The target was Gp51 from Loessnervirus, possibly a single domain of it: MAQLVYALYDVQEMKLSQFTADASILVKDAVSAYLAEKVLSDCFADEAAKDLLTALSKSNDVPELLVVLEAYDFKLAITPIIS

The starting design was a minibinder of 77 residues: MIRVLLTMVKKALENPKSDRHIRLAIIGLEVAIDSIEDTGEYMFLLDEAKDTKRRLQNGDDVKTTLEEFMKVYNKVN

Structure prediction before any mutation:
């Protein structure tokens, strides 16, 4: 059974978050779902949340996803883990 | 982007009186509608997602509205 470990670094807050998702889930979906939860918990402004999630939804592959994340001051690393 | 929508719907169902959760559910619906139209994936949800967004914006009961949306999603998945 394969899982991916995501290390998401928020450059502005200087915070690293780690989470896992099934390898069957698209990378952008896993990241977007995680960020949606953080937006709810961190009292993100509605317009900023919409802009970020919209830009993520328009990404078509991992390189495009990384460009979007870096434009919003996030950095992402992904590794598989053996279960 | 369907997983973003599902996350925000689930959180709004857990907090049906929270204006913030409701607004973010509407945002999730907007993002999902755009993604469905762009990709053609999940077309069976497009009309229901639009209806759900409109009903939430009109102040319809949050729990009922979102539960009906989830029934449509769950029927196929």
């Amino acid at each position: 059974m394969a899982q991916l470990v995501y290390a998401l670094y928020d450059v502005q807050e200087m915070k690293l978050s780690q989470f896992t998702a099934d390898a069957s889930i698209l990378v952008k979906d896993a990241v977007s779902a995680y960020l949606a939860e953080k937006v709810l918990s961190d009292c993100f402004a509605d317009e900023a949340a919409k802009d970020l999630l919209t830009a993520l939804s328009k990404s078509n592959d991992v390189p495009e996803l990384l460009v979007v994340l870096e434009a919003y001051d996030f950095k992402l690393a992904i590794t598989p883990i053996i279960s | 982007m369907i997983r973003v929508l599902l996350t925000m719907v689930k959180k709004a169902l857990e907090n049906p009186k929270s204006d913030r959760h409701i607004r973010l559910a509407i945002i999730g619906l907007e993002v999902a509608i755009d993604s469905i139209e762009d990709t053609g994936e999940y077309m069976f949800l497009l009309d229901e997602a639009k209806d759900t967004k409109r009903r939430l914006q009109n102040g319809d009961d949050v729990k009922t509205t979102l539960e009906e949306f989830m029934k449509v999603y769950n029927k196929v998945n």

Every structure and every effect on binding described here was predicted by computer rather than measured.

The first variant, K11R with L24A, was predicted to be harmless, with no clear gain. The binder's Arg11 kept the lysine's contact with target Leu40 and added a salt bridge to target Glu37, while binder Arg20 gained one to target Asp42. The shorter Ala24 still reached the target's Leu40 but lost its Val39. Gains and losses may have cancelled, and the starting design was kept.

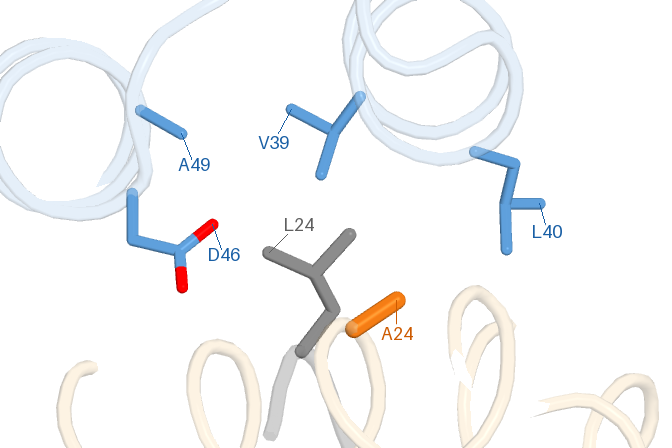
L24A beside target Val39, Leu40, Asp46 and Ala49, with the old side chain in gray, the new one in orange and target residues in blue. Dashes in these pictures mark polar contacts in a single prediction; some don't hold up in repeat predictions, and the text doesn't count them.

R20K with H21W was predicted to be very harmful. The binder's Arg20 had hydrogen-bonded to the target backbone at Val39 and Phe44, and its His21 had rested on target Leu40. The variant could not be placed reliably on the target. Lysine has less hydrogen-bonding capacity than arginine and tryptophan is much bulkier than histidine, so either substitution could have been responsible.

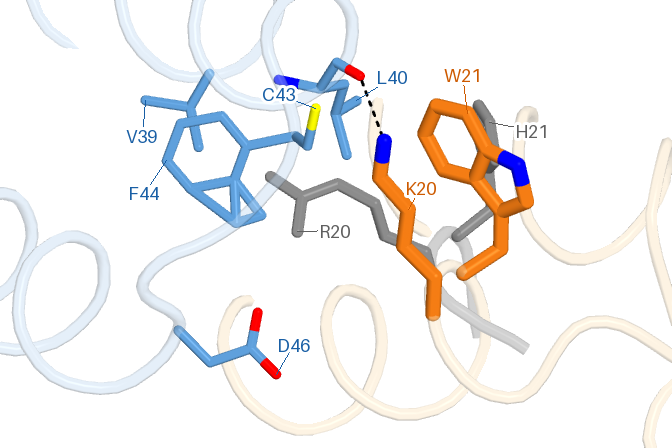
R20K and H21W near target Val39, Leu40 and Phe44.

E30D with D47P was predicted to be helpful, and this variant became the best design so far. On the binder's second helix, the shorter Asp30 kept the salt bridge to target Lys50 and also packed against it. Position 47, in the third helix, had no stable target contact before or after. Binder Leu24 gained contact with target Ala36, although Arg20 lost its hydrogen bond to target Val39. A closer fit to the lysine may have contributed, but the substitutions were not separated.

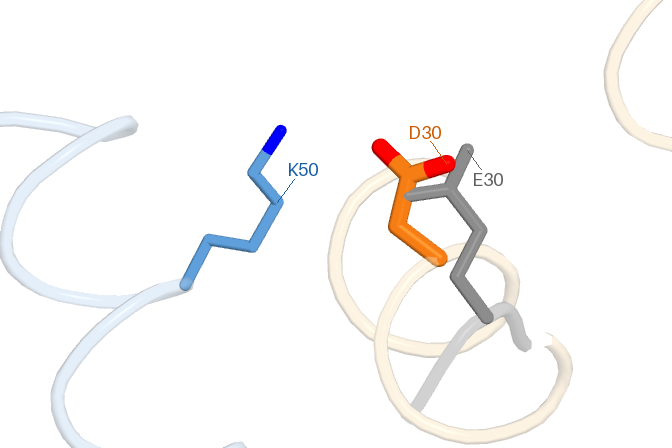
E30D beside target Lys50.

Adding R3K and D34T to that design was very harmful in the prediction, leaving no dependable binding arrangement. The binder's Arg3 had lain against target Ile25 and formed a salt bridge with target Asp29, whereas its Asp34 had only grazed target Thr54. Since lysine keeps the positive charge, the cause may have been the loss of arginine's shape or of the acid at position 34.

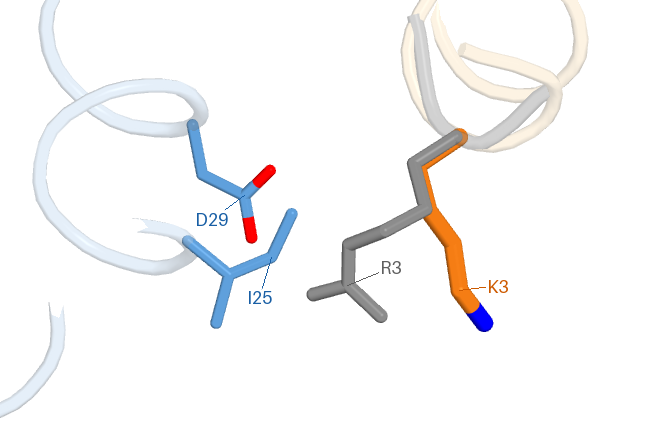
R3K laid onto the earlier design's pose, near target Ile25 and Asp29.

L24N with V31W was also predicted to do great harm. Binder Leu24 had covered the target's Ala36, Val39 and Leu40, and binder Val31 had sat on target Leu53. No convincing complex emerged afterwards. A polar amide probably suited the hydrophobic patch poorly, and tryptophan may have been too large for the valine's place.

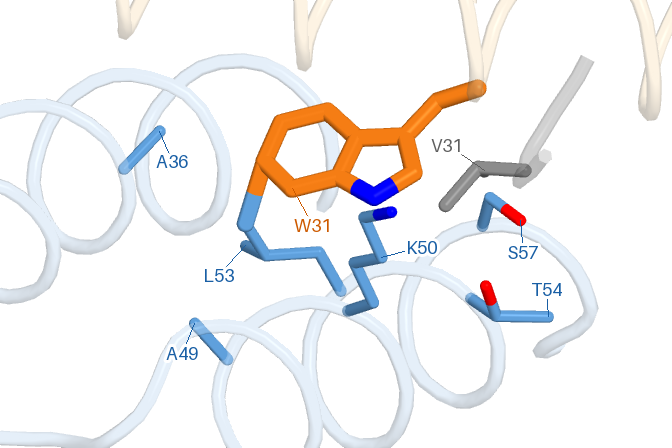
V31W among target Lys50, Leu53, Thr54 and Ser57.

For M1L with V31L, the prediction was again strongly harmful, and the binder's position became uncertain. Its Met1 had only brushed target Ser57, while its Val31 had packed against target Leu53. Both substitutions preserved hydrophobic character, which suggested that shape mattered at one or both sites.

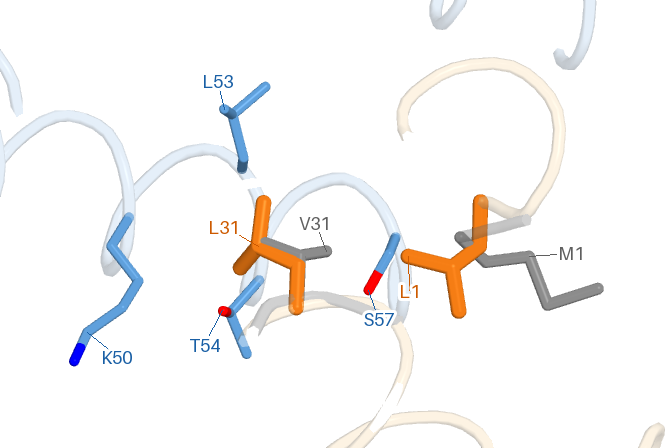
V31L and M1L laid onto the earlier design's pose, near target Leu53 and Ser57.

K17E with T64I was predicted to be very helpful, and both were carried into the best design so far. Neither binder position, 17 in a loop or 64 in the fourth helix, touched the target steadily before or after. Elsewhere, binder Met1 settled against the target's Lys28 and Ser32 and made a backbone hydrogen bond to its Asp29. The binder also gave up the Arg3 salt bridge and the packing of His21 on target Leu40 and Leu24 on target Ala36. Direct contacts did not explain the gain, which may have arisen through the binder's fold or overall charge.

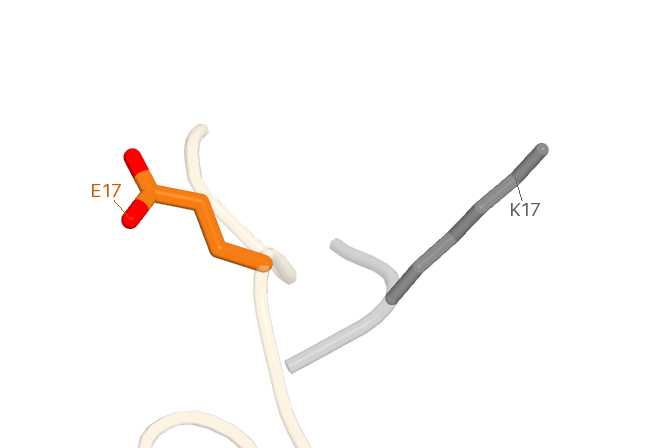
K17E with the old binder laid onto the new pose and no target residue close enough to draw.

L24A with I27L was predicted to be harmful. The binder's Ala24 scarcely reached target Val39 and Leu40, where leucine had packed, while its Leu27 kept the isoleucine's contacts with target Asp46 and Lys50. Binder Leu5 and Met8 both lost target Leu53. Thinner hydrophobic packing was a plausible cause, but L24A had been tolerated alongside K11R, so it could not be blamed alone.

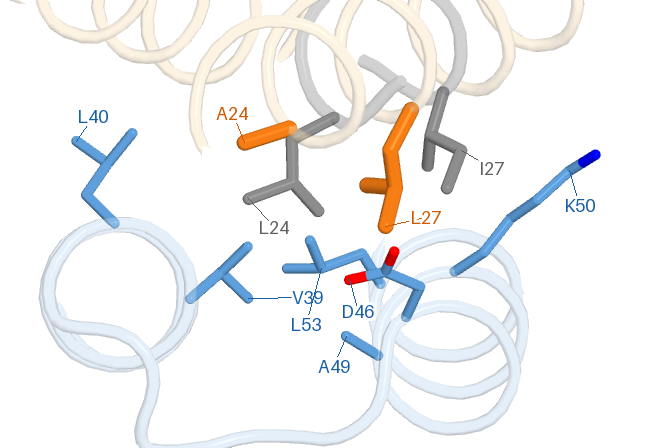
I27L and L24A near target Val39, Leu40, Asp46 and Lys50.

Considerable harm was predicted for M1Y with V31A. Binder Tyr1 retained the methionine's contacts and even added a hydrogen bond to the backbone of target Leu53. However, binder Ala31 hardly touched that leucine, and Asp30 lost its salt bridge to target Lys50. The smaller side chain may have loosened this part of the second helix, although a cost from the tyrosine could not be excluded.

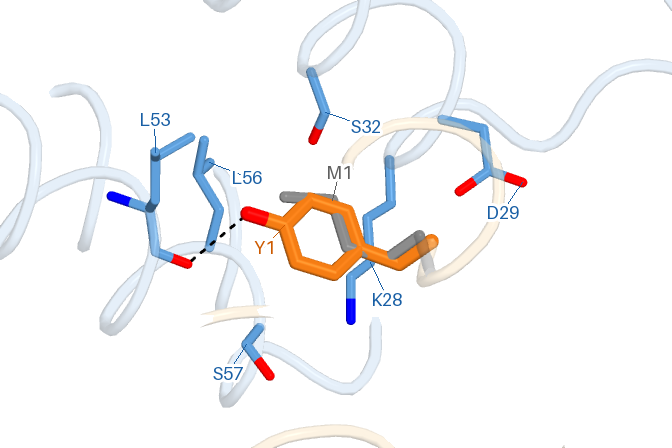
M1Y among target Lys28, Asp29, Ser32, Leu53, Leu56 and Ser57.

The variant carrying L5M and I27H was predicted to be very harmful. Binder Met5 made only glancing contact with target Leu53, where leucine had packed. Binder His27 hydrogen-bonded to the target's Thr54 and Lys50 backbone but lost the isoleucine's contact with target Asp46. The binder's Asp30 salt bridge also disappeared, as did its Leu24 contact with target Leu40. New hydrogen bonds apparently did not make up for these losses.

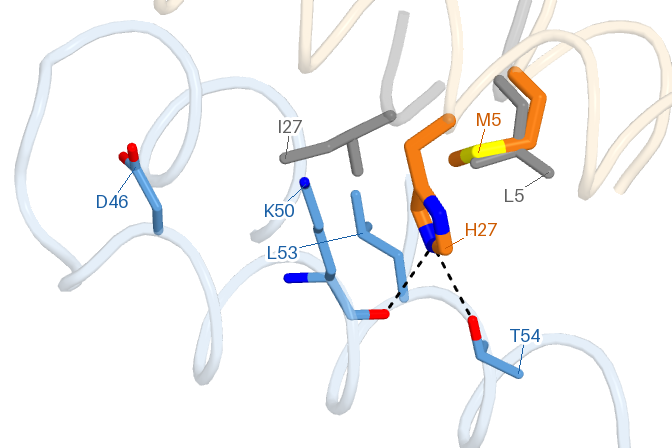
I27H and L5M near target Asp46, Lys50, Leu53 and Thr54.

H21P with E48R came out as strongly harmful in the prediction. The binder's His21 had lightly touched target Leu40, whereas proline made no lasting contact, and position 48 made none in either form. Binder Met1 lost its hold on target Lys28 and Asp29. Proline may have disturbed the second helix, or the charge reversal may have acted at a distance.

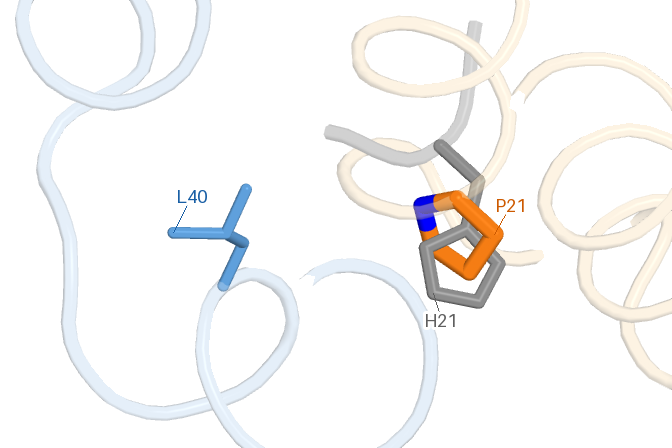
H21P beside target Leu40.

I27R with V31S was predicted to be very harmful, and no reliable complex was obtained. Binder Ile27 had packed against target Asp46 and Lys50, and binder Val31 against target Leu53. Putting charged and polar side chains on successive helical turns probably broke up the hydrophobic face presented to the target.

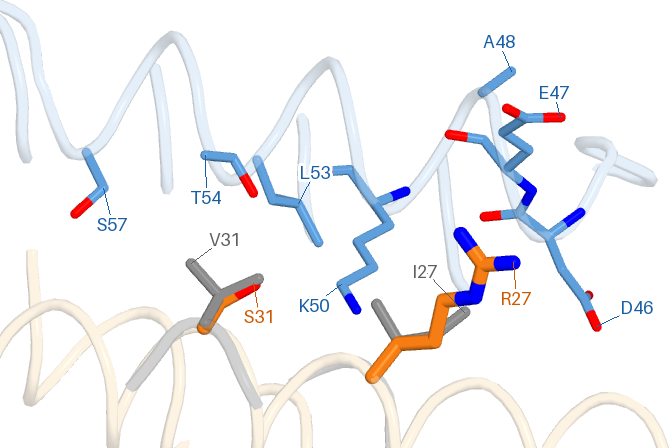
I27R and V31S laid onto the earlier design's pose, near target Asp46, Lys50 and Leu53.

Combining R20E and I27Y was likewise predicted to be severely harmful, with no well-defined placement of the binder. Its Arg20 had hydrogen-bonded to the target backbone at Val39 and Leu40 and lain against target Asp42. Glutamate cannot donate those bonds and could have been repelled by the aspartate. Tyrosine may also have crowded the site that binder Ile27 had filled.

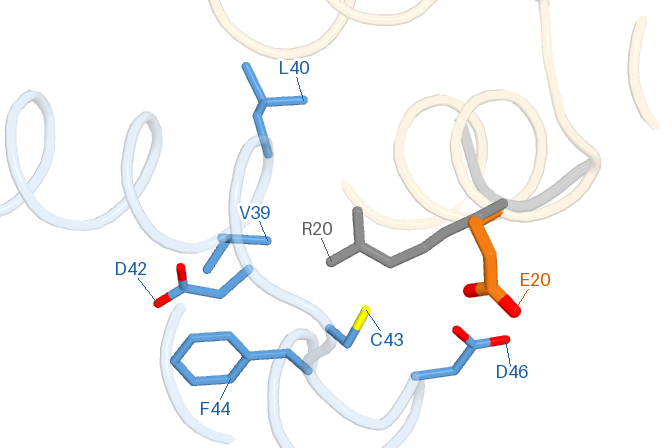
R20E laid onto the earlier design's pose, near target Val39, Leu40 and Asp42.

M1Y with K11N was predicted to be very harmful. Binder Lys11 had packed against target Leu40 and paired with target Glu37, but the short, neutral asparagine held neither. Binder Tyr1 hydrogen-bonded to target Ser32 while losing the methionine's contacts with target Asp29 and Leu56. The binder's Val4 and Leu5 lost packing too, suggesting that the first helix was less well seated.

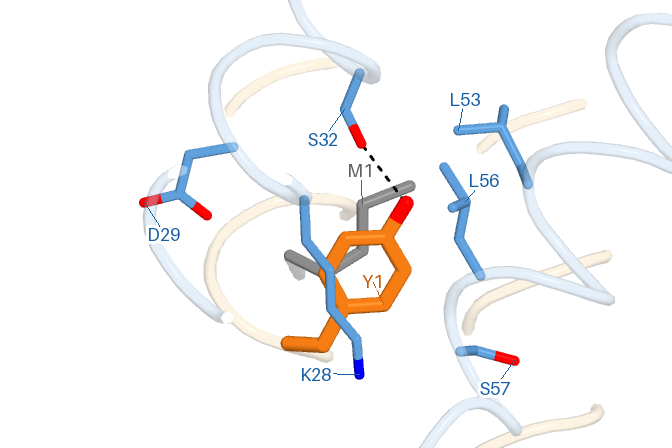
M1Y near target Lys28, Asp29, Ser32, Leu56 and Ser57.

The prediction for H21Y with D51T was one of substantial harm. Binder Tyr21 packed against target Leu40, which histidine had only skimmed, and binder position 51 remained without steady contact. Farther off, binder Met1 lost its hydrogen bond to target Asp29 and its packing on target Ser32. Contacts at the substituted sites did not account for the result.

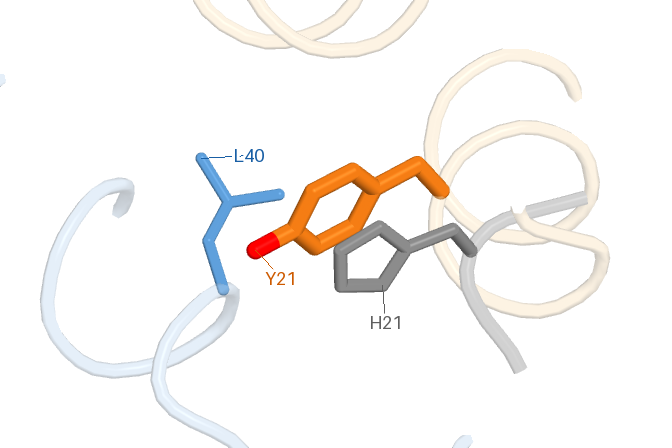
H21Y beside target Leu40.

P47D with E48K, which restored the original aspartate and reversed the neighbouring charge, was predicted to be very harmful. Neither position in the binder's third helix engaged the target before or after. Binder Arg3 regained its salt bridge to target Asp29, while Met1 lost contacts with the target's Lys28, Asp29 and Ser32. The effect was presumably indirect. Both variants that made position 48 positive fared badly, though neither isolated that change.

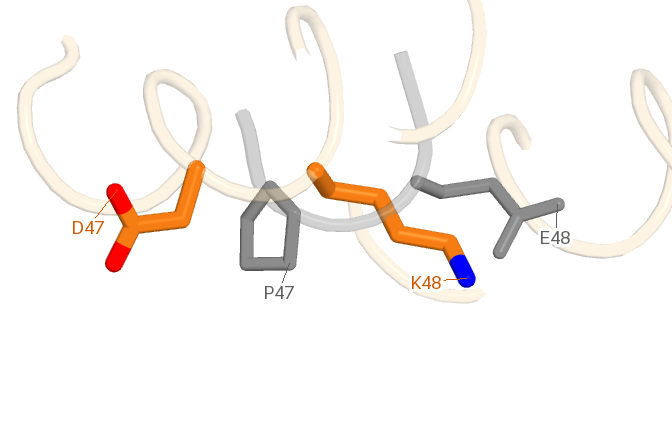
P47D and E48K, with no target residue close enough to draw.

L24A with D30Y was predicted to be highly harmful, leaving the binding arrangement unresolved. Binder Leu24 had packed on target Val39 and Leu40, and binder Asp30 had paired with target Lys50. Shrinking a hydrophobic side chain while removing that negative charge may have weakened the second helix's attachment in both places.

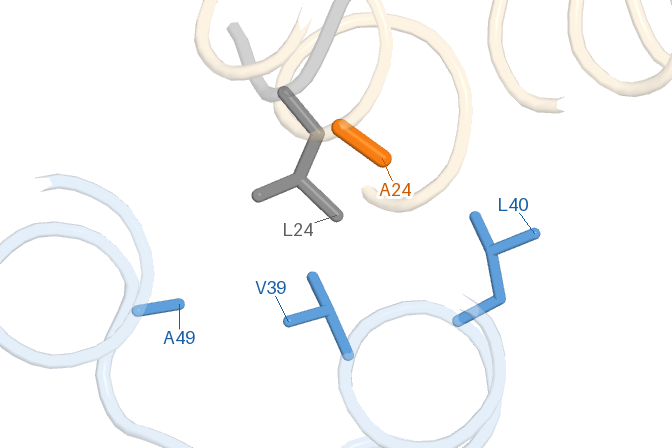
L24A near target Val39, Leu40 and Ala49.

H21Q with S35T was predicted to be harmless but offered no advantage, so it was not carried forward. Binder Gln21 grazed target Leu40 as histidine had, and binder Thr35 kept the serine's hydrogen bond to target Ser57. Retaining the hydroxyl group probably explained the tolerance at position 35.

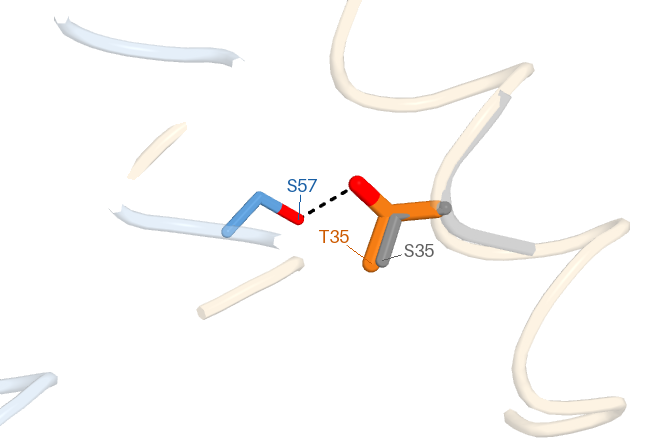
S35T beside target Ser57.

E14Q with D30E was predicted to be very harmful and gave no trustworthy complex. Binder Glu14 had made no steady target contact, while binder Asp30 had formed the salt bridge to target Lys50. Glutamate had made that same bridge in the starting design, so its extra length may have mattered more in this background, or neutralizing position 14 may have had an indirect cost.

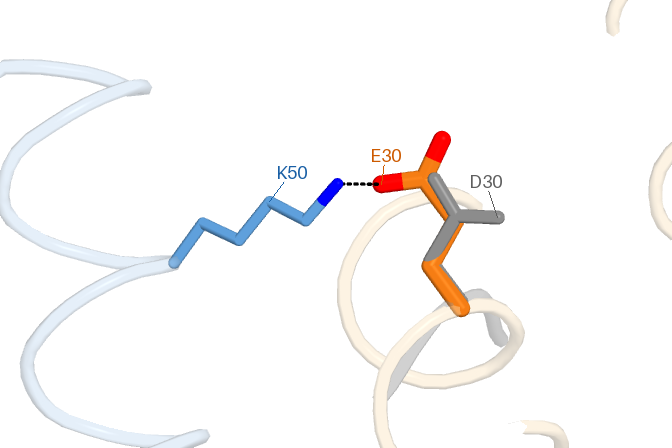
D30E beside target Lys50.

The best design overall carried K17E, E30D, D47P and T64I and was predicted to be a large improvement on the start: MIRVLLTMVKKALENPESDRHIRLAIIGLDVAIDSIEDTGEYMFLLPEAKDTKRRLQNGDDVKITLEEFMKVYNKVN

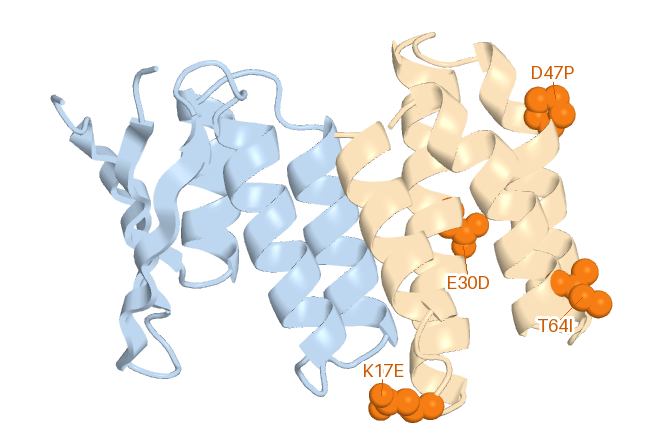
The whole final complex, with the target in pale blue, the binder in pale orange and side chains that differ from the start as orange spheres.

The predictions favored a binder that laid hydrophobic side chains from its first two helices over the target's Ala36, Val39, Leu40 and Leu53. The binder's Leu5, Met8, Leu24 and Val31 did this, with Met1 and Val4 extending the packing around target Ser32, and Ile27 lying against target Asp46 and Lys50. Complementary charges surrounded this patch: binder Lys11 and Arg23 met target Glu37 and Asp46, while binder Asp30 and Asp38 met target Lys50 and Lys58. Arginine at binder position 20 supplied hydrogen bonds to the target backbone, and either serine or threonine at 35 supplied one to target Ser57. Away from the interface, the favored binder had Glu17, Pro47 and Ile64, whose individual contributions remained unknown.

Because substitutions came in pairs, the warnings applied to combinations. The predictions disfavored variants that put polar residues at binder positions 24, 27 or 31, resized Val31, replaced Met1, Arg20 or Asp30, removed the positive charge at 11, placed proline or a large aromatic at 21, or made 48 positive. An added hydrogen bond was not enough when existing packing and salt bridges were lost with it.